# Reshaping a minibinder for mimivirus protein R132

The starting design was a helical minibinder of 66 residues, set against a site made mostly of loops on uncharacterized protein R132 of Acanthamoeba polyphaga mimivirus.

Target sequence: MDDESRLVAYQKAKYIKENMFGRTFHLHFHILENLANTFEKDDLTYVEIGTFEGGSLSLMMQNKKIKNLIGIDPLCIAGQEENLKKNTVKFNIHGSNVQHIKRYSYDEAIFPILDTLPNGIDILFIDGDHQYQPVINDFNLYYKYVNKGGYIVFDDYQDYRWSPQVMPAVNKIVADIQAGKYSPYKFEVIGCYPNNTGEVVSNIPVHGDMNNEFILKVVDK

Starting design: RIEEIIERLAKKGGPEAAKEVLEELKEIAASGTSSEEREILKDIVAKIAKKYQSPEIKEDGNKILS

Co-folded model of the target and the binder:
Amino acid sequence: MDDESRLVAYQKAKYIKENMFGRTFHLHFHILENLANTFEKDDLTYVEIGTFEGGSLSLMMQNKKIKNLIGIDPLCIAGQEENLKKNTVKFNIHGSNVQHIKRYSYDEAIFPILDTLPNGIDILFIDGDHQYQPVINDFNLYYKYVNKGGYIVFDDYQDYRWSPQVMPAVNKIVADIQAGKYSPYKFEVIGCYPNNTGEVVSNIPVHGDMNNEFILKVVDK
Amino acid sequence: RIEEIIERLAKKGGPEAAKEVLEELKEIAASGTSSEEREILKDIVAKIAKKYQSPEIKEDGNKILS
Repeated sequence: MDDESRLVAYQKAKYIKENMFGRTFHLHFHILENLANTFEKDDLTYVEIGTFEGGSLSLMMQNKKIKNLIGIDPLCIAGQEENLKKNTVKFNIHGSNVQHIKRYSYDEAIFPILDTLPNGIDILFIDGDHQYQPVINDFNLYYKYVNKGGYIVFDDYQDYRWSPQVMPAVNKIVADIQAGKYSPYKFEVIGCYPNNTGEVVSNIPVHGDMNNEFILKVVDK
Repeated sequence: RIEEIIERLAKKGGPEAAKEVLEELKEIAASGTSSEEREILKDIVAKIAKKYQSPEIKEDGNKILS
């Protein structure tokens, strides 16, 4: 992805933040727009664990390639559900199919719904519980639904102030991938995005506290 | 003051630290805050409740957000 396309995605995310109901905290999820644009096909399925008030979900609704969006969140934070619904009406400008699953990500009732997806998941955004085991659990429960060539993105990989357990959890997942735990699935580590400058970092030096995304690609299944 | 509380969350992490932070923020909110300070508090509380998805943490956060 080039610098111009990253800037365009950033401006779209900034527009969402400035015009949405409720709040979103950082704009680094704009990399999700860039990932969607790498696909040749135009009938993508996007699944987000942890929608909160719909910042990133609203961005992805505006991408013409994404026809199906599923948000998974118990929606139990004060004002959250109302704002998510308002944002869905406001930002679903292409009439994509948007489903809000009002459940915790480990709820077994979700998986029959995922089983009915006609084309699996192209982009999975893991942005739920930021504790060590829940991050691992979300990956373990959902990775098998992600298509070859699809992406798995973890929010807040190096958010040491607010989410200090995400990086150790993701590092454990990567180590388990390398040890063959998820065979026959194979993943490419794309890396960490950004380092406060909006760049994709494929060779990850650990910097101080930053709110970045960690990106895996499913290369075989 | 709020910065000191957040630094403790960063050092400890986890749901117990989040509960302690929320109790302190609740006390700050109860002690009479400007509308500006209250919006900052609500942003912090919402962030904690979003990131630590236990029923207890969400319930405690909602008491402040309400």

The binder's helix 3 lay at the center of the interface. Its Lys51 formed salt bridges with the target's Asp156 and Asp159, while its Lys47 rested against the target's Phe25 and Trp162. Helix 1 met the target's Arg161 and Trp162, and helix 4 covered the target loop from Cys76 to Ala78.

All structures here were modeled, so every effect on binding is a prediction rather than a measurement. Each round began from the current lead, initially the starting design.

## Helices 3 and 4 against the target loops

Round 1 assessed N62I with S66V, and the variant was predicted to bind less strongly than the current lead. The binder's Asn62 had hydrogen-bonded to the backbone of the target's Cys76 and Ala78. Isoleucine kept the packing but could not make those bonds, the likely cost, since binder position 66 had no lasting contact in either form.

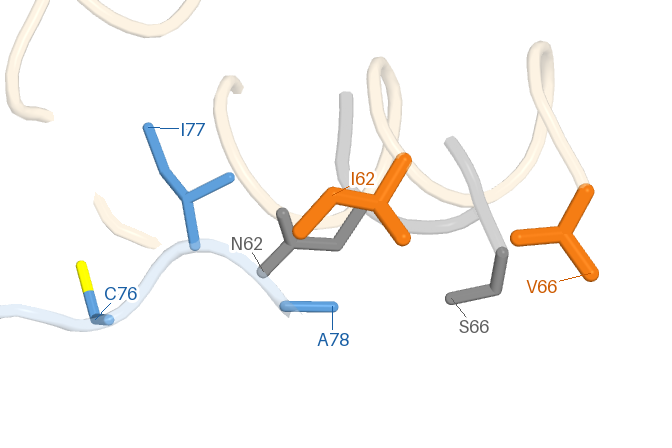
N62I and S66V with target Cys76, Ile77 and Ala78, showing old side chains in gray, new ones in orange and target residues in blue. Only one of the repeated predictions is pictured each time, with dashes for its possible hydrogen bonds; the description keeps to bonds found in a majority of the models.

Round 2 modeled D43I with N62I, which appeared to impair binding severely. No reliable placement of the binder emerged, so new contacts could not be read. Removing the salt bridge from binder Asp43 to target Arg23 plausibly compounded the loss of the asparagine's hydrogen bonds.

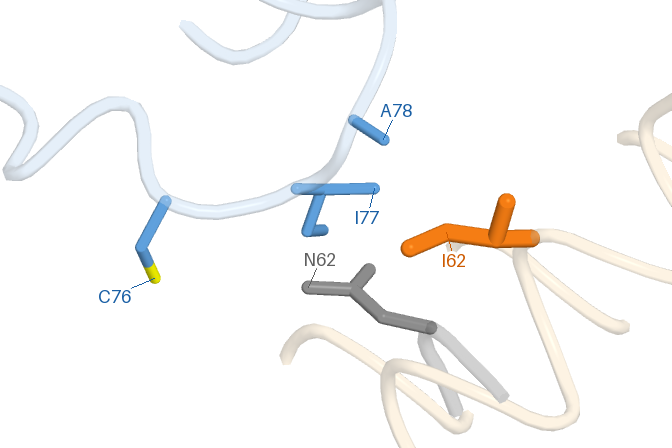
N62I with target Cys76, Ile77 and Ala78.

With K47Y and Q53K in round 3, the binder was predicted to hold the target more loosely. Its Tyr47 gained hydrogen bonds to the target's His26 and Asp159, but its Ile44 and Lys51 left target Trp162, and Lys51 lost its salt bridge to target Asp159. The tyrosine may have crowded its neighbors, although Q53K also removed a backbone hydrogen bond with target Asp129.

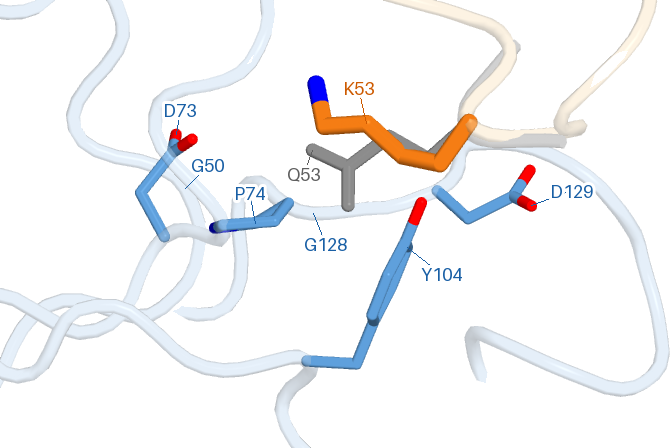
Q53K with target Tyr104, Gly128 and Asp129.

In round 4, the computed effect of K50H with K58V was a slight improvement. The binder's His50 gave up a salt bridge with target Asp127 but added contact with target Gly50, beside Phe25 and Phe52. A ring may suit that aromatic patch, though the credit could also belong to binder Val58, which stayed against target Cys76 and Ile77. Both replacements were carried forward.

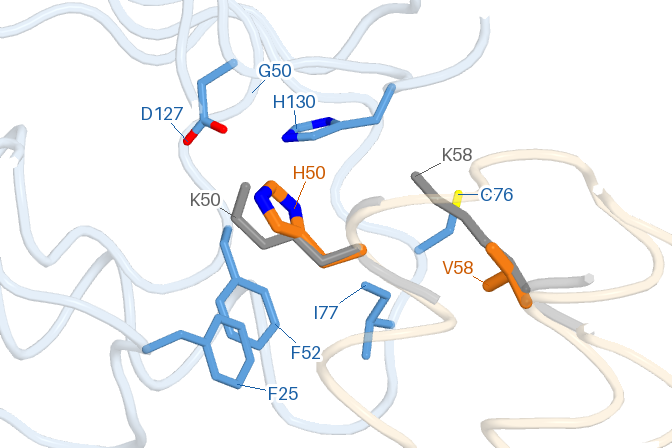
K50H and K58V with target Phe25, Gly50, Phe52, Cys76, Ile77 and Asp127.

Round 5 combined K47Y, H50K and Q53K, and predicted binding trailed that of the current lead. The new lysines formed salt bridges with the target's Asp127 and Asp73, and the tyrosine reached as far as its Ile204 and His207. Yet binder Ile44 and Lys51 again came away from target Trp162, suggesting that added contacts could not offset disturbed central packing.

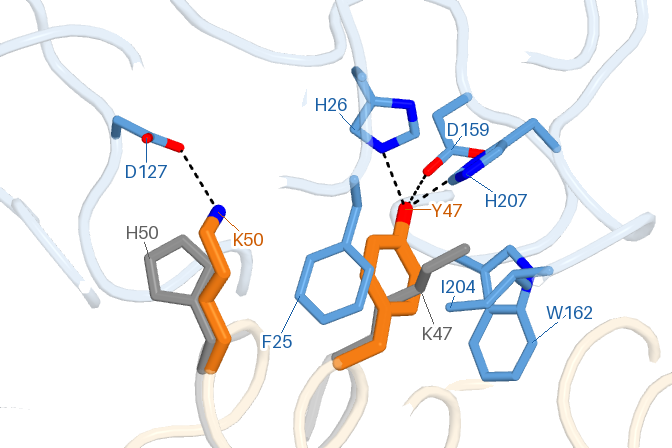
K47Y and H50K with target His26, Asp127, Asp159, Trp162 and His207.

## Helix 1 and the surface around target Trp162

Round 6 assessed I6T, E7A and K47L, a variant predicted to bind slightly more strongly than the current lead. The binder's Thr6 hydrogen-bonded to target Arg161 while staying on Trp162, and its Ala7 only grazed that arginine. Its Leu47 extended the nonpolar packing to target Ile204. All three were kept, with their separate contributions unresolved.

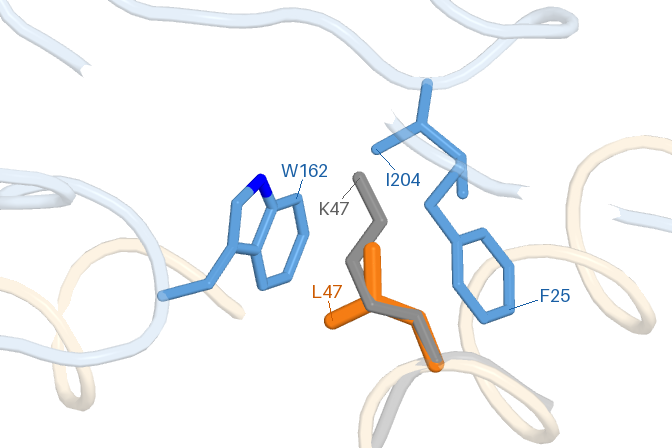
K47L with target Phe25, Trp162 and Ile204.

Round 7 modeled H50L with K51Y, which appeared to impair binding. The binder's Tyr51 offered a hydrogen bond to target Asp156 in place of salt bridges to Asp156 and Asp159, probably a poor trade at an acidic site. Its Leu50 also left the target's Phe25 and Gly50 while picking up Ile77, so either replacement could have hurt.

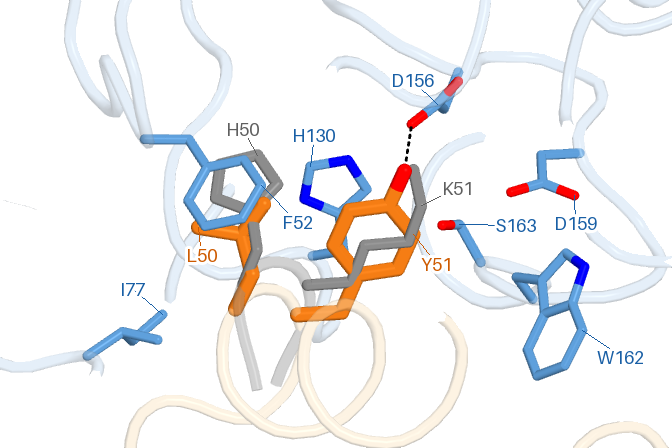
K51Y and H50L with target Phe52, Ile77, His130, Asp156 and Asp159.

Once L9V and P15K were introduced in round 8, the modeled binder held on slightly more loosely. Its Val9 still met target Trp162, and its Lys15 only brushed target Gln131, as proline had. The small decline may have been indirect, since contacts with the target's Gln165, Asn203 and Ile204 were lost elsewhere.

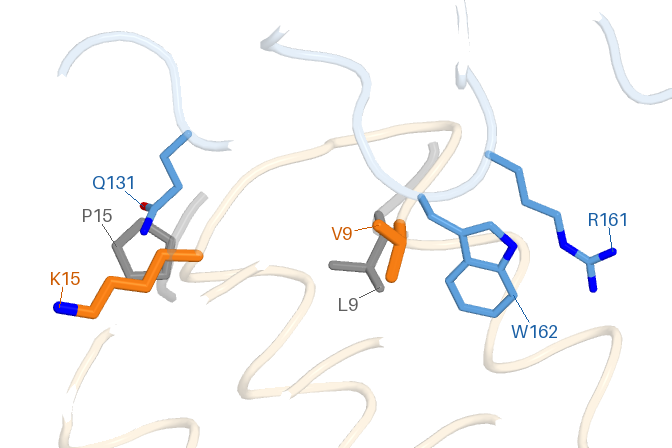
L9V and P15K with target Gln131, Arg161 and Trp162.

In round 9, the predicted effect of T6V, K12E and P15K was about neutral, leaving the lead unchanged. Lacking a hydroxyl, binder Val6 lost the hydrogen bond to target Arg161, while binder Lys15 gained a backbone hydrogen bond with target Gln131. The backbone bond from binder position 12 to target Gln165 survived the charge reversal.

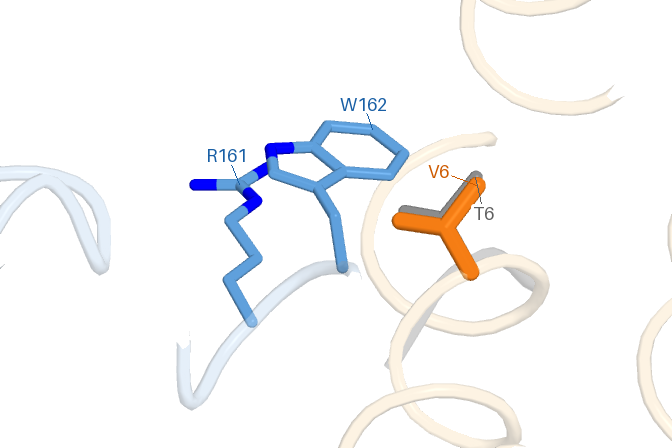
T6V with target Arg161 and Trp162.

## The flanks and center of the interface

Round 10 paired Q53I with V58W, and computed binding fell short of the current lead's. The binder's Trp58 spread onto target Pro74 and Tyr104, and its Ile53 also reached that tyrosine. Meanwhile, helix 1 lost contacts with the target's Arg161, Trp162 and Gln165. The added bulk may have shifted the binder, but neither replacement was tested alone.

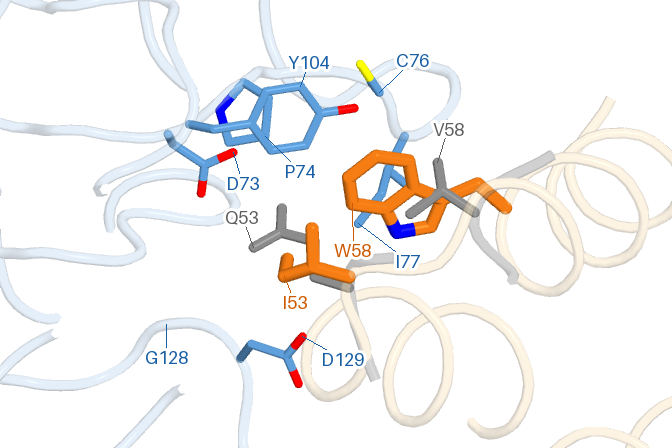
Q53I and V58W with target Pro74, Cys76, Ile77, Tyr104 and Asp129.

Round 11 assessed R1S, T6V and R38E, and the variant was expected to bind about as strongly as the current lead, which stayed in place. Binder positions 1 and 38 made no stable contact before or after. Valine again removed the hydrogen bond to target Arg161, suggesting that this bond was dispensable or readily offset.

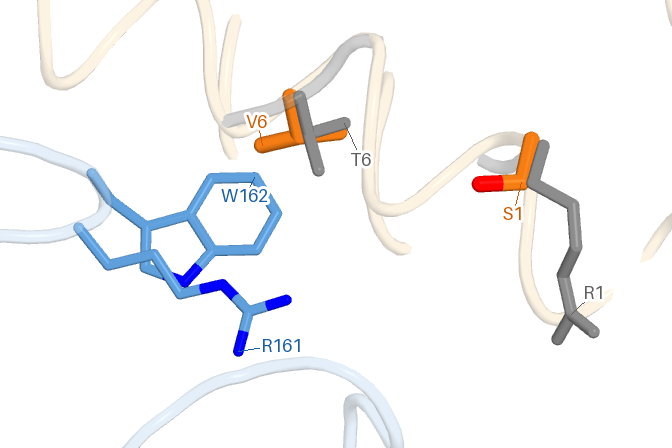
T6V and R1S with target Arg161 and Trp162.

Round 12 modeled T6V, L9I and L47K, which appeared to leave binding essentially unaffected and were not kept. The binder's Ile9 lost touch with target Trp162, while its Ile48 came into contact with that ring. Its Lys47 gave up target Ile204 but still lay on Phe25 and Trp162, presumably through the hydrocarbon part of the side chain.

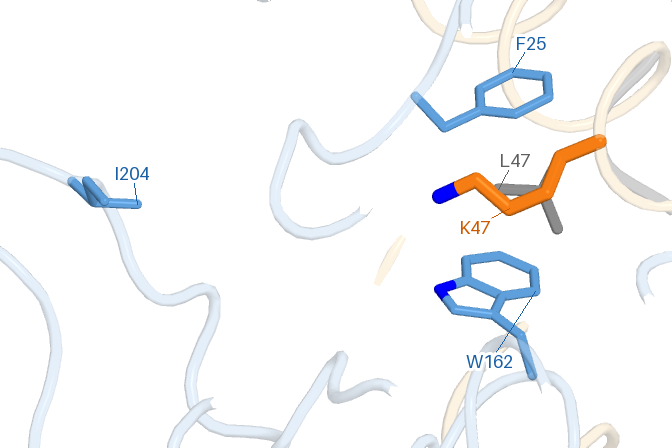
L47K with target Phe25, Trp162 and Ile204.

With A7E, G14S and L47K in round 13, the binder was predicted to bind much as before, and the lead stood. Its Glu7 formed a salt bridge with target Arg161, its Ser14 had no lasting contact, and its Lys47 again lost target Ile204. Gains and losses may have canceled, or each may have been small.

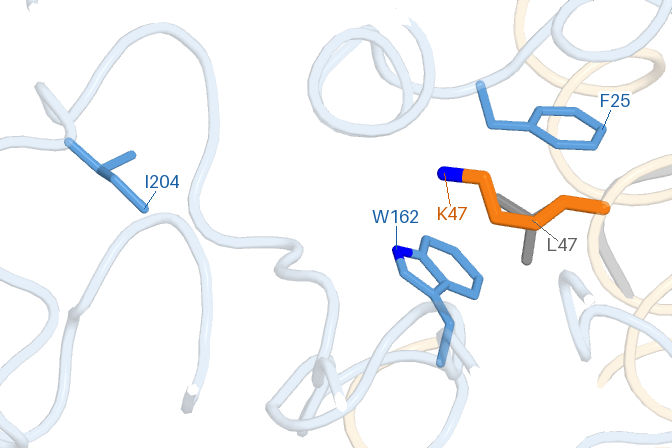
L47K beside target Phe25, Trp162 and Ile204.

## The turn after helix 1 and the aromatic patches

In round 14, the computed effect of G13W with P15L was roughly neutral, and neither was retained. The binder's Trp13 covered the target from Trp162 to Gln165 and hydrogen-bonded to the latter, while its Leu15 skimmed target Gln131. Losses elsewhere, including the backbone bond from binder Lys12 to target Gln165, may have offset the broader contact.

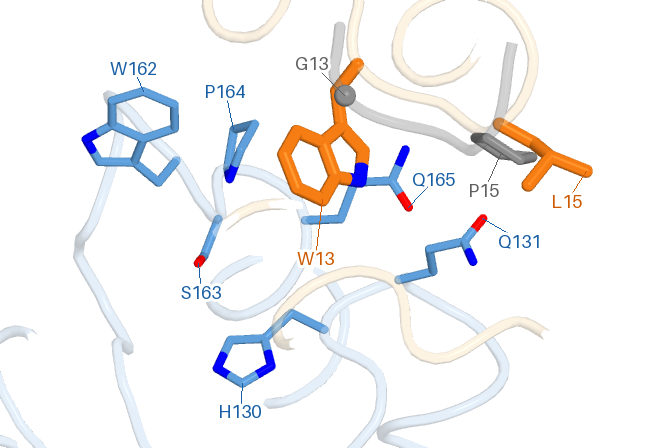
G13W and P15L with target Gln131, Trp162, Ser163, Pro164 and Gln165.

Round 15 introduced A10G and G14T, and predicted binding surpassed that of the current lead. The binder's Gly10 traded side-chain packing on target Arg161 for a hydrogen bond between their backbones, perhaps by allowing a closer approach. Its Thr14 hardly met the target, but the neighboring Gly13 and Pro15 engaged target Gln165 and Gln131, respectively, hinting at a reseated turn. Both replacements entered the lead.

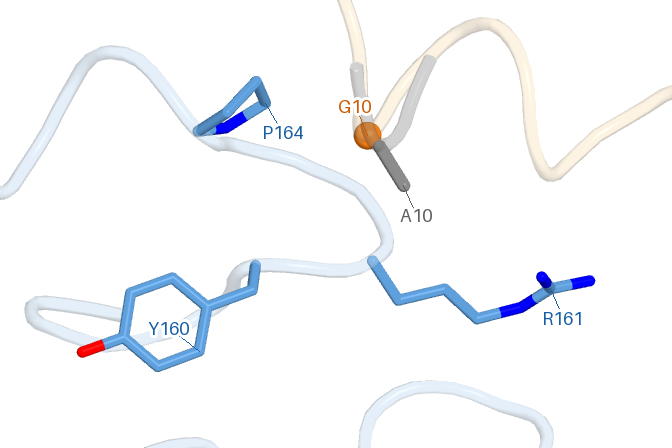
A10G with target Tyr160, Arg161 and Pro164.

Round 16 assessed P15K with L47F, and the variant was predicted to bind more strongly than the current lead. The binder's Phe47 set a ring against target Phe25 and Trp162 and recovered the Ile204 contact lost in the preceding round. Its Lys15 made a backbone hydrogen bond with target Gln131, possibly helped by the amide hydrogen that proline lacks. Both were carried forward, though earlier combinations containing P15K had brought no gain.

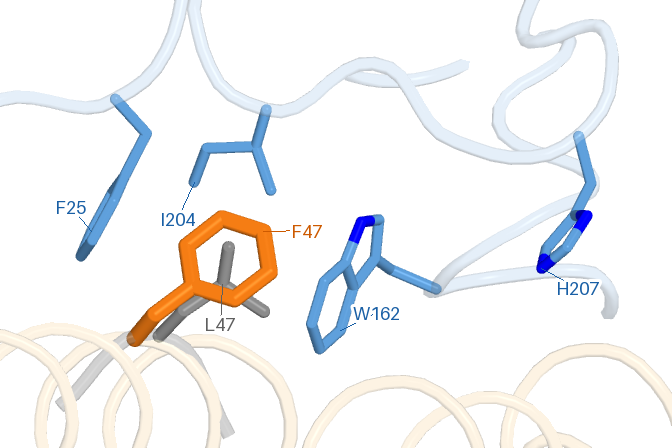
L47F with target Phe25, Trp162, Ile204 and His207.

Round 17 modeled G10A, F47K and V58F, which appeared to enhance binding and became the lead. Binder positions 10 and 47 returned to their starting residues and packing, while its Phe58 added target Pro74 and Tyr104 to Cys76 and Ile77. That wider packing was a plausible cause, but tryptophan had reached the same residues in the weaker variant of round 10. Binder Lys51 also regained target Asp159 and Trp162, so no single replacement could take the credit.

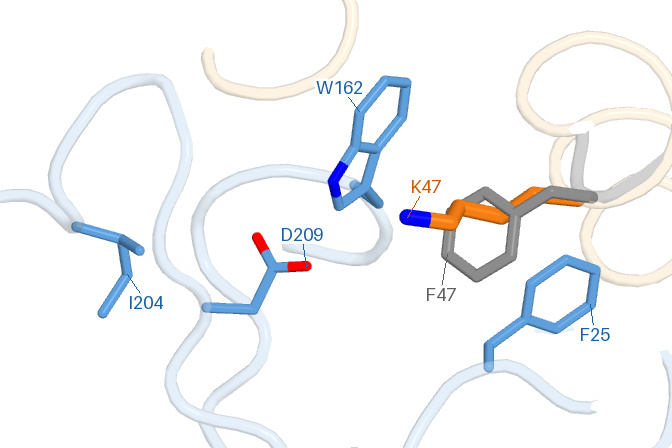
F47K with target Phe25, Trp162, Ile204 and Asp209.

## The interface as a whole

The round 17 design was the best overall, with a confidently modeled interface and far better predicted binding than the start. It carried I6T, E7A, G14T, P15K, K50H and K58F.

Final design: RIEEITARLAKKGTKEAAKEVLEELKEIAASGTSSEEREILKDIVAKIAHKYQSPEIFEDGNKILS

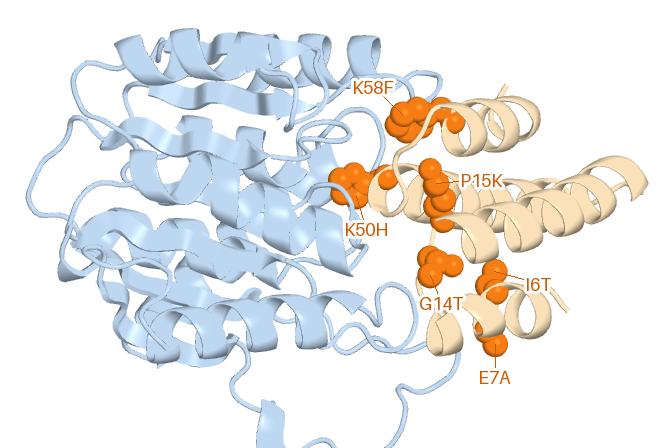
The final complex, with the target in pale blue, the binder in pale orange and side chains that differ from the start as orange spheres.

At the center, the predictions favored lysine at binder position 51, facing the target's Asp156 and Asp159, with binder Ile44 and its neighbors packed around target Trp162. Binder position 47 accepted lysine, leucine or phenylalanine against target Phe25 and Trp162, and histidine at binder position 50 suited the patch around target Phe52.

On the flanks, they favored binder Phe58 beside target Pro74 and Tyr104, binder Asn62 bonded to the target's loop backbone, and binder Asp43 paired with target Arg161. Small residues at binder position 10 fitted against target Arg161, and the turn after helix 1 did well with backbone bonds to target Gln131 and Gln165.

The predictions disfavored combinations that put tyrosine at binder position 47 or 51, or isoleucine in place of the polar residues at 43, 53 or 62. Extra contacts were no guarantee of better predicted binding, especially when existing packing on target Trp162 was lost.